The target is holo-[acyl-carrier-protein] synthase from Alphaproteobacteria.

Target sequence: MILGTGIDLLKISRVKKVHDKYGELFEKKILSEDEIKKKTKISLTANKLAKFFATKEAFVKALGSGFTKNISFKDISLKNKLNGKPYIILSDRVQKYLYKKTPRGYKPIINISISDEKDYVVSNVIISFLKK

Starting minibinder sequence: MRLTPEEREMLREARGGRDVDEPVAPREVFLPEEEIGPLQPYIVRQLLAIARRSGDDDELMRRALDRFERELDRYLRELARRQRRQ

Predicted structure:
Amino acid sequence: MILGTGIDLLKISRVKKVHDKYGELFEKKILSEDEIKKKTKISLTANKLAKFFATKEAFVKALGSGFTKNISFKDISLKNKLNGKPYIILSDRVQKYLYKKTPRGYKPIINISISDEKDYVVSNVIISFLKK
Amino acid sequence: MRLTPEEREMLREARGGRDVDEPVAPREVFLPEEEIGPLQPYIVRQLLAIARRSGDDDELMRRALDRFERELDRYLRELARRQRRQ
């Protein structure tokens, strides 16, 4: 069973221009606190910022809410497993929202696919339910 | 999410002119798990095709993305309807 799907597509060069123009304001608005802490040792490229941005956009579309006063970019942390597979960690508030939409006897599963080609990043998020 | 006017413009610029607070169409679909696996590769291929066709044309990209989202929603609703009949 699928709760929803979300998609997004961004031009990396546009994200680069925005990052050059707004600096930390942009970073602080779109990154979670955990993601901000981890950026100190790894170059925070426009490509990586575009992946964070596009994936969080796709997630809130899949959730069906969009961004609201109670759901923001900071509530969503995008990480990679050791094998490179992306996954999302959610704030308590957003996790509670997702569980309210989850049928009894099921748990939510978030599937993420991110790809880039030349000057583009594409992201798809599918939120589904798996029987316990 | 609360945005100052500067922050709203900043995010709009990153999106190529789309507003961050745009309404998101609600999409609850009930599909068997085996139908989910093939969807992501298909969706990614379609998004990359849109990117290639649109190039630097932000308006074309926006329209193509909106159209694809509507078609994807219709497809998923149709597929879910067929599963319930089985």

All structures and effects described here are model predictions, and none has been tested experimentally.

## Mutant 1: positions 47 and 72

Binder leucine 47, which rests on target Ile7 and Val122, changes to tyrosine, and leucine 72, which grazes Thr5, to threonine. Predicted binding after these mutations is reduced, so the starting design remains the template, the best design so far. Tyr47 adds target Leu9, but binder Ile43 and Phe68 lose their packing, suggesting that the helices sit less well.

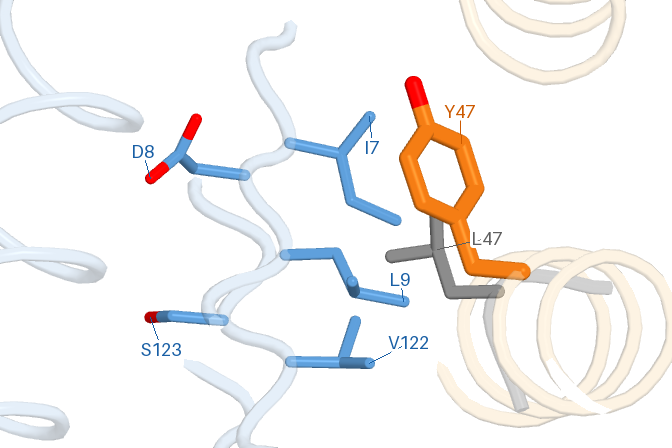
Leucine 47 to tyrosine, with the old side chain gray, the new one orange, and target residues including Ile7, Leu9 and Val122 blue. Each close-up shows one of several predicted models, with close polar atoms joined by dashes; only those that persist from model to model count as bonds in the text.

## Mutant 2: position 58

Aspartate 58, salt-bridged to target Arg14, changes to glutamate. The computed consequence is better binding, and this mutant becomes the template. Glu58 keeps the bridge and also packs against target Lys11, plausibly helped here by its extra methylene.

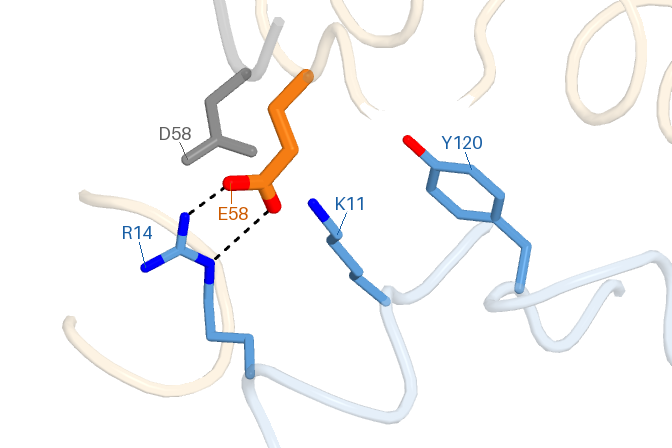
Aspartate 58 to glutamate, beside target Lys11, Arg14 and Tyr120.

## Mutant 3: positions 24 and 26

Valine 24, lying against target Lys61 and Gly64 through Gly66, changes to isoleucine, and proline 26, skimming Gly64, to glycine. This binder is predicted to match the template, which is retained. Ile24 makes only glancing contact, but binder Pro23 picks up target Lys61, perhaps compensating.

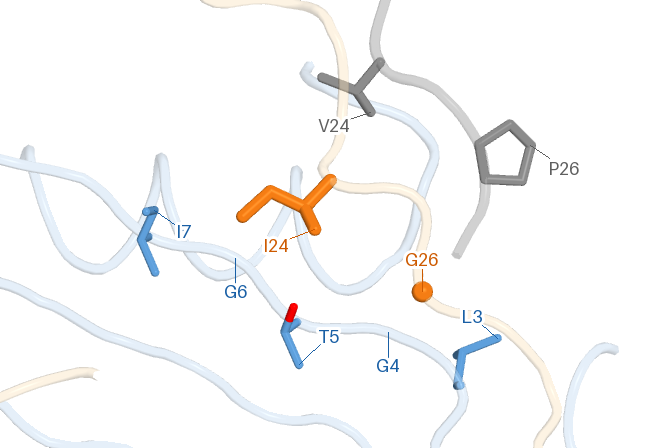
Valine 24 to isoleucine and proline 26 to glycine near target Leu3 through Ile7, with the old binder overlaid on the new pose.

## Mutant 4: positions 1, 43 and 52

Methionine 1 changes to aspartate, isoleucine 43 to tryptophan and arginine 52 to leucine. Met1 nestles against target Phe67, Ser72 and Phe73, Ile43 touches Asn124, and Arg52 pairs with Glu117. Against the template, predicted binding stands far lower. No reliable bound arrangement emerges, so contacts cannot identify the cause.

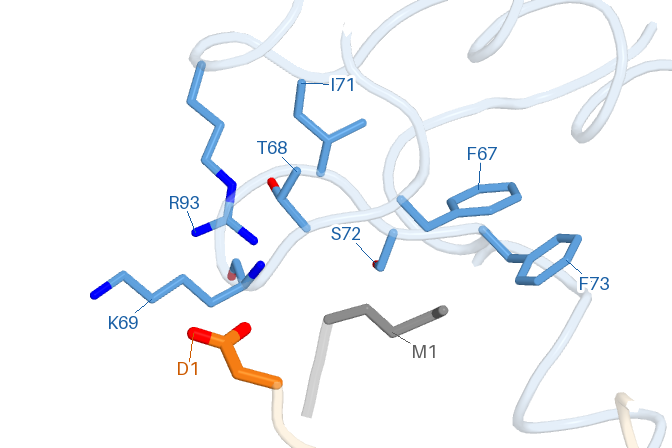
Methionine 1 to aspartate, beside target Phe67, Ser72 and Phe73.

## Mutant 5: position 52

Arginine 52, the salt-bridge partner of target Glu117, changes to valine. Modelled binding after this single mutation is greatly reduced. Val52 has no lasting target contact, and binder Ala51 also leaves Glu117. A long, positively charged side chain appears important for holding this carboxylate.

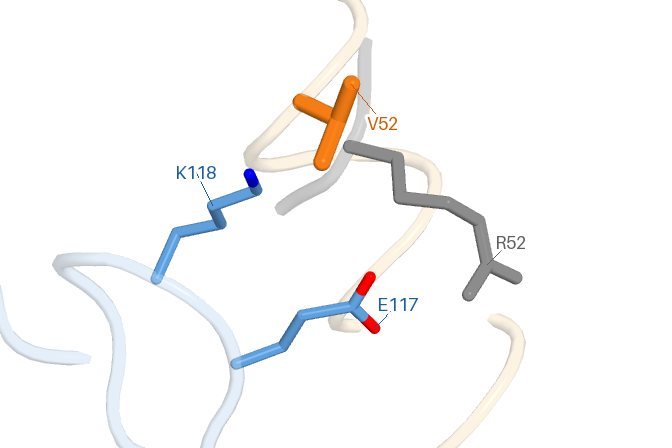
Arginine 52 to valine, beside target Glu117 and Lys118.

## Mutant 6: positions 7, 27 and 44

Glutamate 7 changes to aspartate, arginine 27 to histidine and valine 44 to tyrosine. Glu7 pairs with target Lys29, Arg27 hydrogen-bonds to the Gly4 and Thr5 backbone, and Val44 brushes Ser113, Ser115 and Asn124. The predicted consequence is far worse binding. The binder cannot be placed with confidence, so a strained salt bridge or crowding by tyrosine remains conjecture.

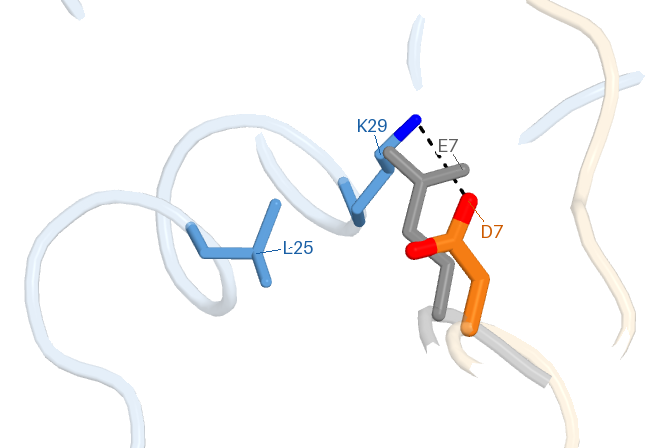
Glutamate 7 to aspartate, beside target Leu25 and Lys29.

## Mutant 7: positions 21 and 51

Aspartate 21, without a steady target partner, changes to tyrosine, as does alanine 51, which touches target Glu117 and Tyr120. This binder is expected to underperform the template. Tyr21 reaches target Lys61 and Tyr51 hydrogen-bonds to the Glu117 and Lys118 backbone, but binder Arg2 and Glu28 lose backbone hydrogen bonds. Accommodating the rings may cost more than their contacts return.

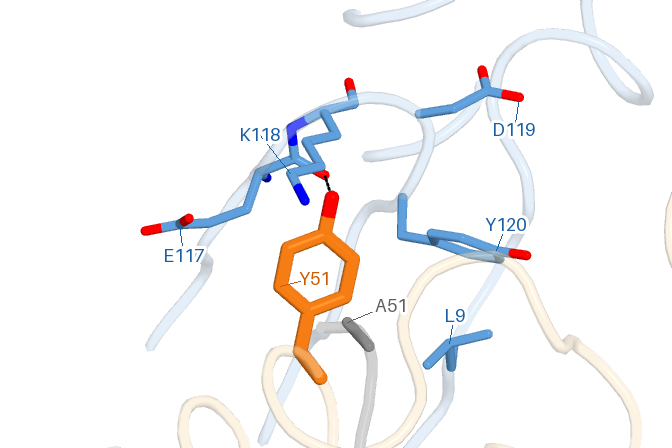
Alanine 51 to tyrosine, beside target Glu117, Lys118 and Tyr120.

## Mutant 8: position 40

Glutamine 40, which hydrogen-bonds to target Asn124 and to the backbone of both Asn111 and Asn124, changes to asparagine. In predicted binding, the mutant stands below the template. Asn40 keeps the side-chain bond but loses both backbone bonds, probably because its amide falls one methylene short.

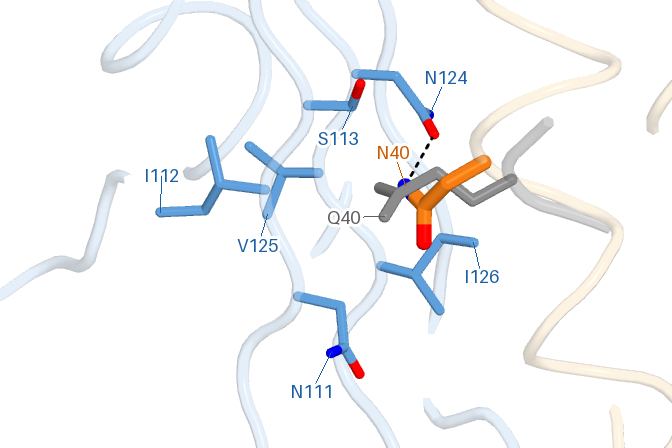
Glutamine 40 to asparagine, beside target Asn111, Ser113, Asn124 and Ile126.

## Mutant 9: positions 3 and 68

Leucine 3, against target Lys29, changes to glycine, and phenylalanine 68, against target Ile7, to valine. Computed binding after these mutations falls sharply. No dependable complex is obtained. Both mutations remove nonpolar surface, which could weaken the interface or the binder's own fold.

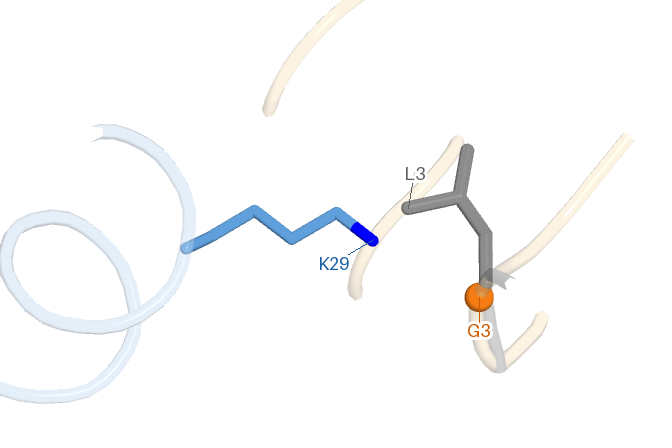
Leucine 3 to glycine, beside target Lys29.

## Mutant 10: positions 21 and 41

Aspartate 21 changes to proline and proline 41 to aspartate; neither original residue consistently touches the target. The modelled consequence is improved binding, and both mutations enter the template. Pro21 packs against target Lys61 and binder Pro23 gains Ser65, while Asp41 stays free. Proline may steady the loop, and its removal may relieve the second helix, but the contributions cannot be separated.

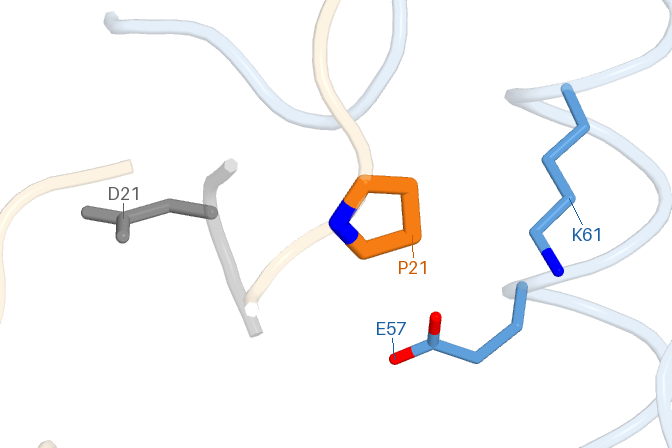
Aspartate 21 to proline near target Glu57 and Lys61, with the old binder overlaid on the new pose.

## Mutant 11: positions 6, 52 and 56

Glutamate 6 changes to valine, arginine 52 to asparagine and aspartate 56 to tyrosine. Glu6 lies on target Tyr22 and Leu25, while Arg52 and Asp56 pair with target Glu117 and Lys11 respectively. This binder is predicted to fall far short of the template. Val6 retains only Tyr22, and Tyr56 turns to target Glu117, Lys118 and Tyr120. Both salt bridges vanish, a likely cause given mutant 5.

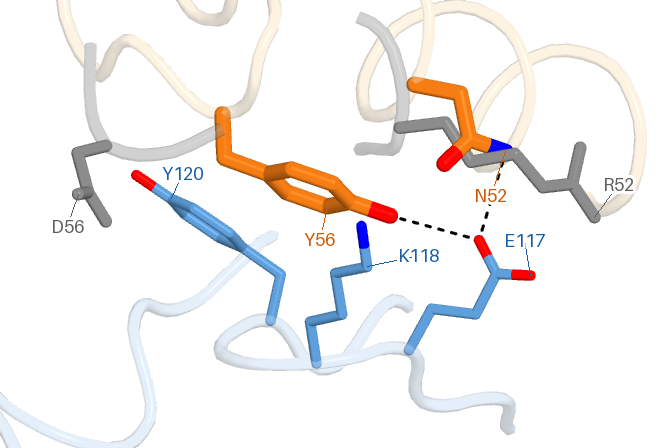
Aspartate 56 to tyrosine and arginine 52 to asparagine near target Glu117, Lys118 and Tyr120, with the old binder overlaid on the new pose.

## Mutant 12: positions 3, 21 and 36

Leucine 3 and proline 21, touching target Lys29 and Lys61 respectively, each change to lysine, and isoleucine 36, on target Asn111 and Ile126, to glutamine. Against the template, expected binding ranks lower. Lys3 still touches Lys29, Lys21 scarcely meets Lys61, and Gln36 shifts to target Ile2 and Ser128. Binder Met1 also loses contacts. Like-charge repulsion and lost nonpolar packing may both contribute.

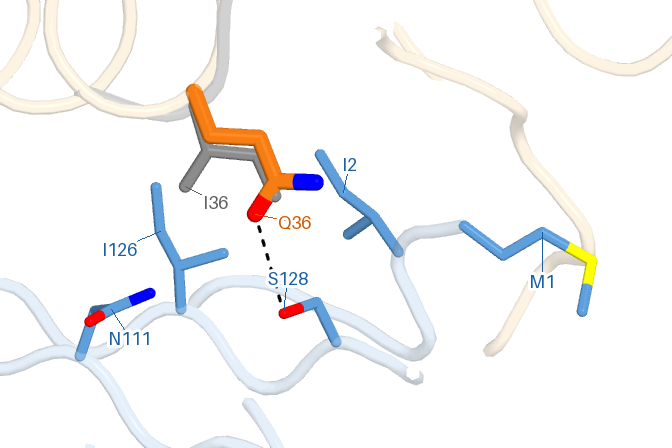
Isoleucine 36 to glutamine, beside target Ile2, Asn111, Ile126 and Ser128.

## Mutant 13: positions 18, 55 and 65

Arginine 18 changes to lysine, glycine 55 to proline and leucine 65 to glutamate. Arg18 pairs with target Asp8, the Gly55 backbone bonds to Tyr120, and Leu65 covers Ile7 and Leu9. Predicted binding after these mutations is reduced. Lys18 and Pro55 preserve the old interactions. Glu65 gains a salt bridge to target Lys61 but brings negative charge close to Asp8 on a nonpolar patch, a plausible liability.

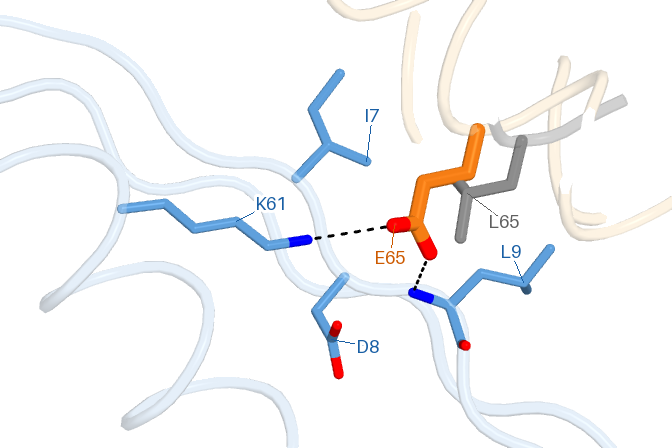
Leucine 65 to glutamate, beside target Ile7, Asp8, Leu9 and Lys61.

## Mutant 14: positions 20, 25 and 48

Valine 20 changes to proline, alanine 25 to glutamine and leucine 48 to arginine. Only Leu48 has steady target contacts, with Ser115 and Val122. The computed consequence is stronger binding, and all three mutations join the template. Arg48 keeps Val122, hydrogen-bonds to target Ser115 and the Asp116 backbone, and pairs with Glu117. Its nonpolar stem and charged tip seem well suited here, although Pro20 and Gln25, still unengaged, may help by shaping the loop.

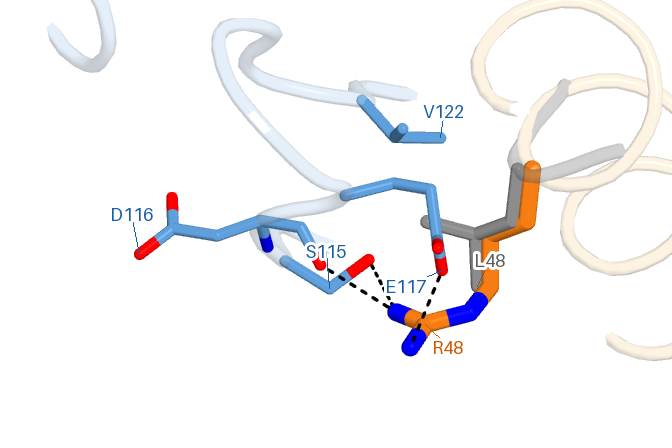
Leucine 48 to arginine, beside target Ser115, Asp116, Glu117 and Val122.

## Mutant 15: positions 28 and 58

Glutamate 28, on target Met1, changes to proline, and glutamate 58, engaging target Lys11 and Arg14, back to aspartate. This binder is predicted to equal the template, which is kept. Pro28 retains the Met1 contact, and Asp58 bridges both basic residues. In this setting either acid seems adequate, unless Pro28 masks a difference.

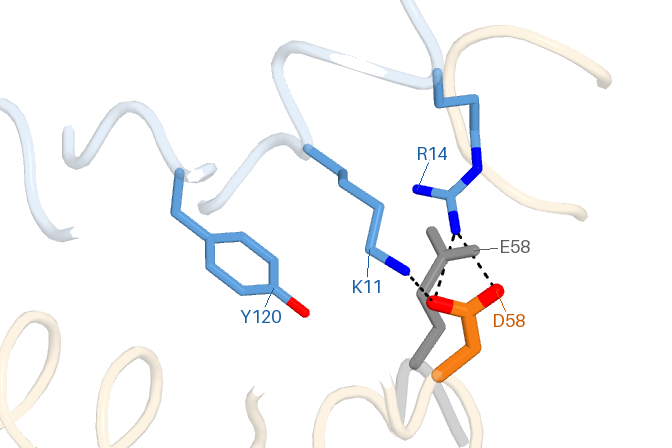
Glutamate 58 to aspartate, beside target Lys11, Arg14 and Tyr120.

## Mutant 16: position 55

Glycine 55, whose backbone bonds to target Tyr120, changes to aspartate. Modelled binding stands about level with the template, and the mutation is not adopted. Asp55 keeps that bond and adds a salt bridge to target Lys118, whose benefit may be offset by the cost of shedding water.

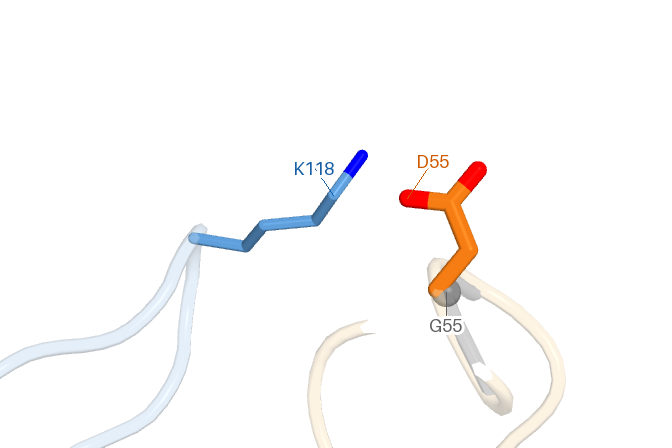
Glycine 55 to aspartate, beside target Lys118.

## Mutant 17: positions 13 and 33

Glutamate 13, bonded to target Lys21 and Tyr22, changes to tyrosine, and glutamate 33, on target Leu130, to valine. Predicted binding after these mutations is essentially unchanged, and the template stays. Val33 keeps Leu130, while Tyr13 moves to target Arg14 and Val18, apparently trading polar bonds for comparable packing.

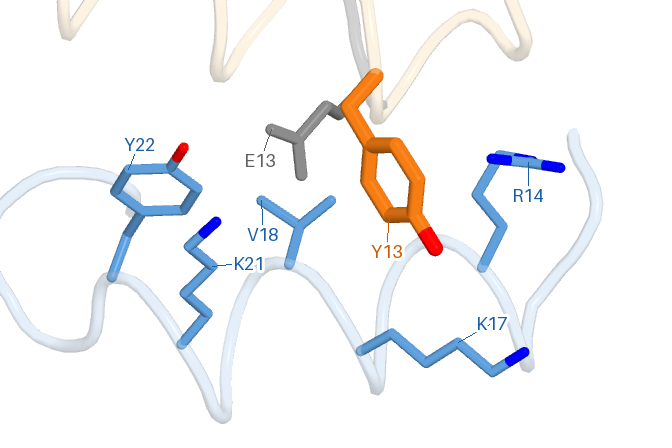
Glutamate 13 to tyrosine, beside target Arg14, Val18, Lys21 and Tyr22.

## What the predictions favor

The best design is mutant 14, with a confidently modelled interface and far better predicted binding than the start. It carries valine 20 to proline, aspartate 21 to proline, alanine 25 to glutamine, proline 41 to aspartate, leucine 48 to arginine and aspartate 58 to glutamate.

Final sequence: MRLTPEEREMLREARGGRDPPEPVQPREVFLPEEEIGPLQDYIVRQLRAIARRSGDDEELMRRALDRFERELDRYLRELARRQRRQ

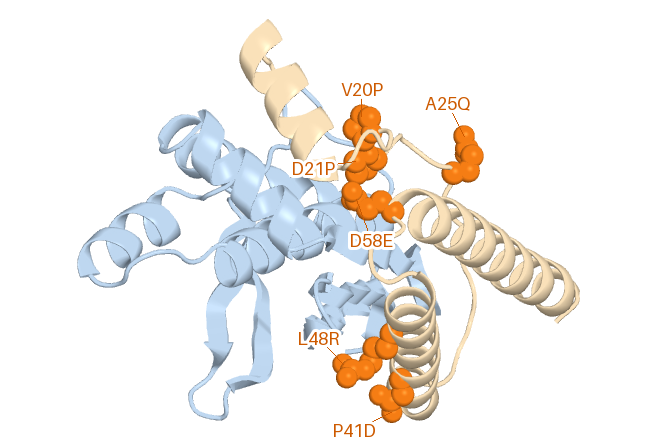
The final complex, with the target pale blue, the binder pale orange and side chains differing from the start as orange spheres.

The predictions favor complementary charge with sufficient reach: binder Arg52, and probably Arg48, against target Glu117, and acids at binder positions 56 and 58 facing target Lys11 and Arg14. At position 40 they prefer glutamine, long enough to reach the target's strand backbone.

Less certainly, because the evidence comes from combined mutations, they favor proline at binder position 21 and nonpolar side chains at 1, 3, 36, 47, 65 and 68, the last three covering target Ile7. They argue against shortening Arg52 or Gln40, placing like charges together, and crowding the second helix with aromatic rings. Added contacts alone, even a salt bridge, do not ensure better predicted binding.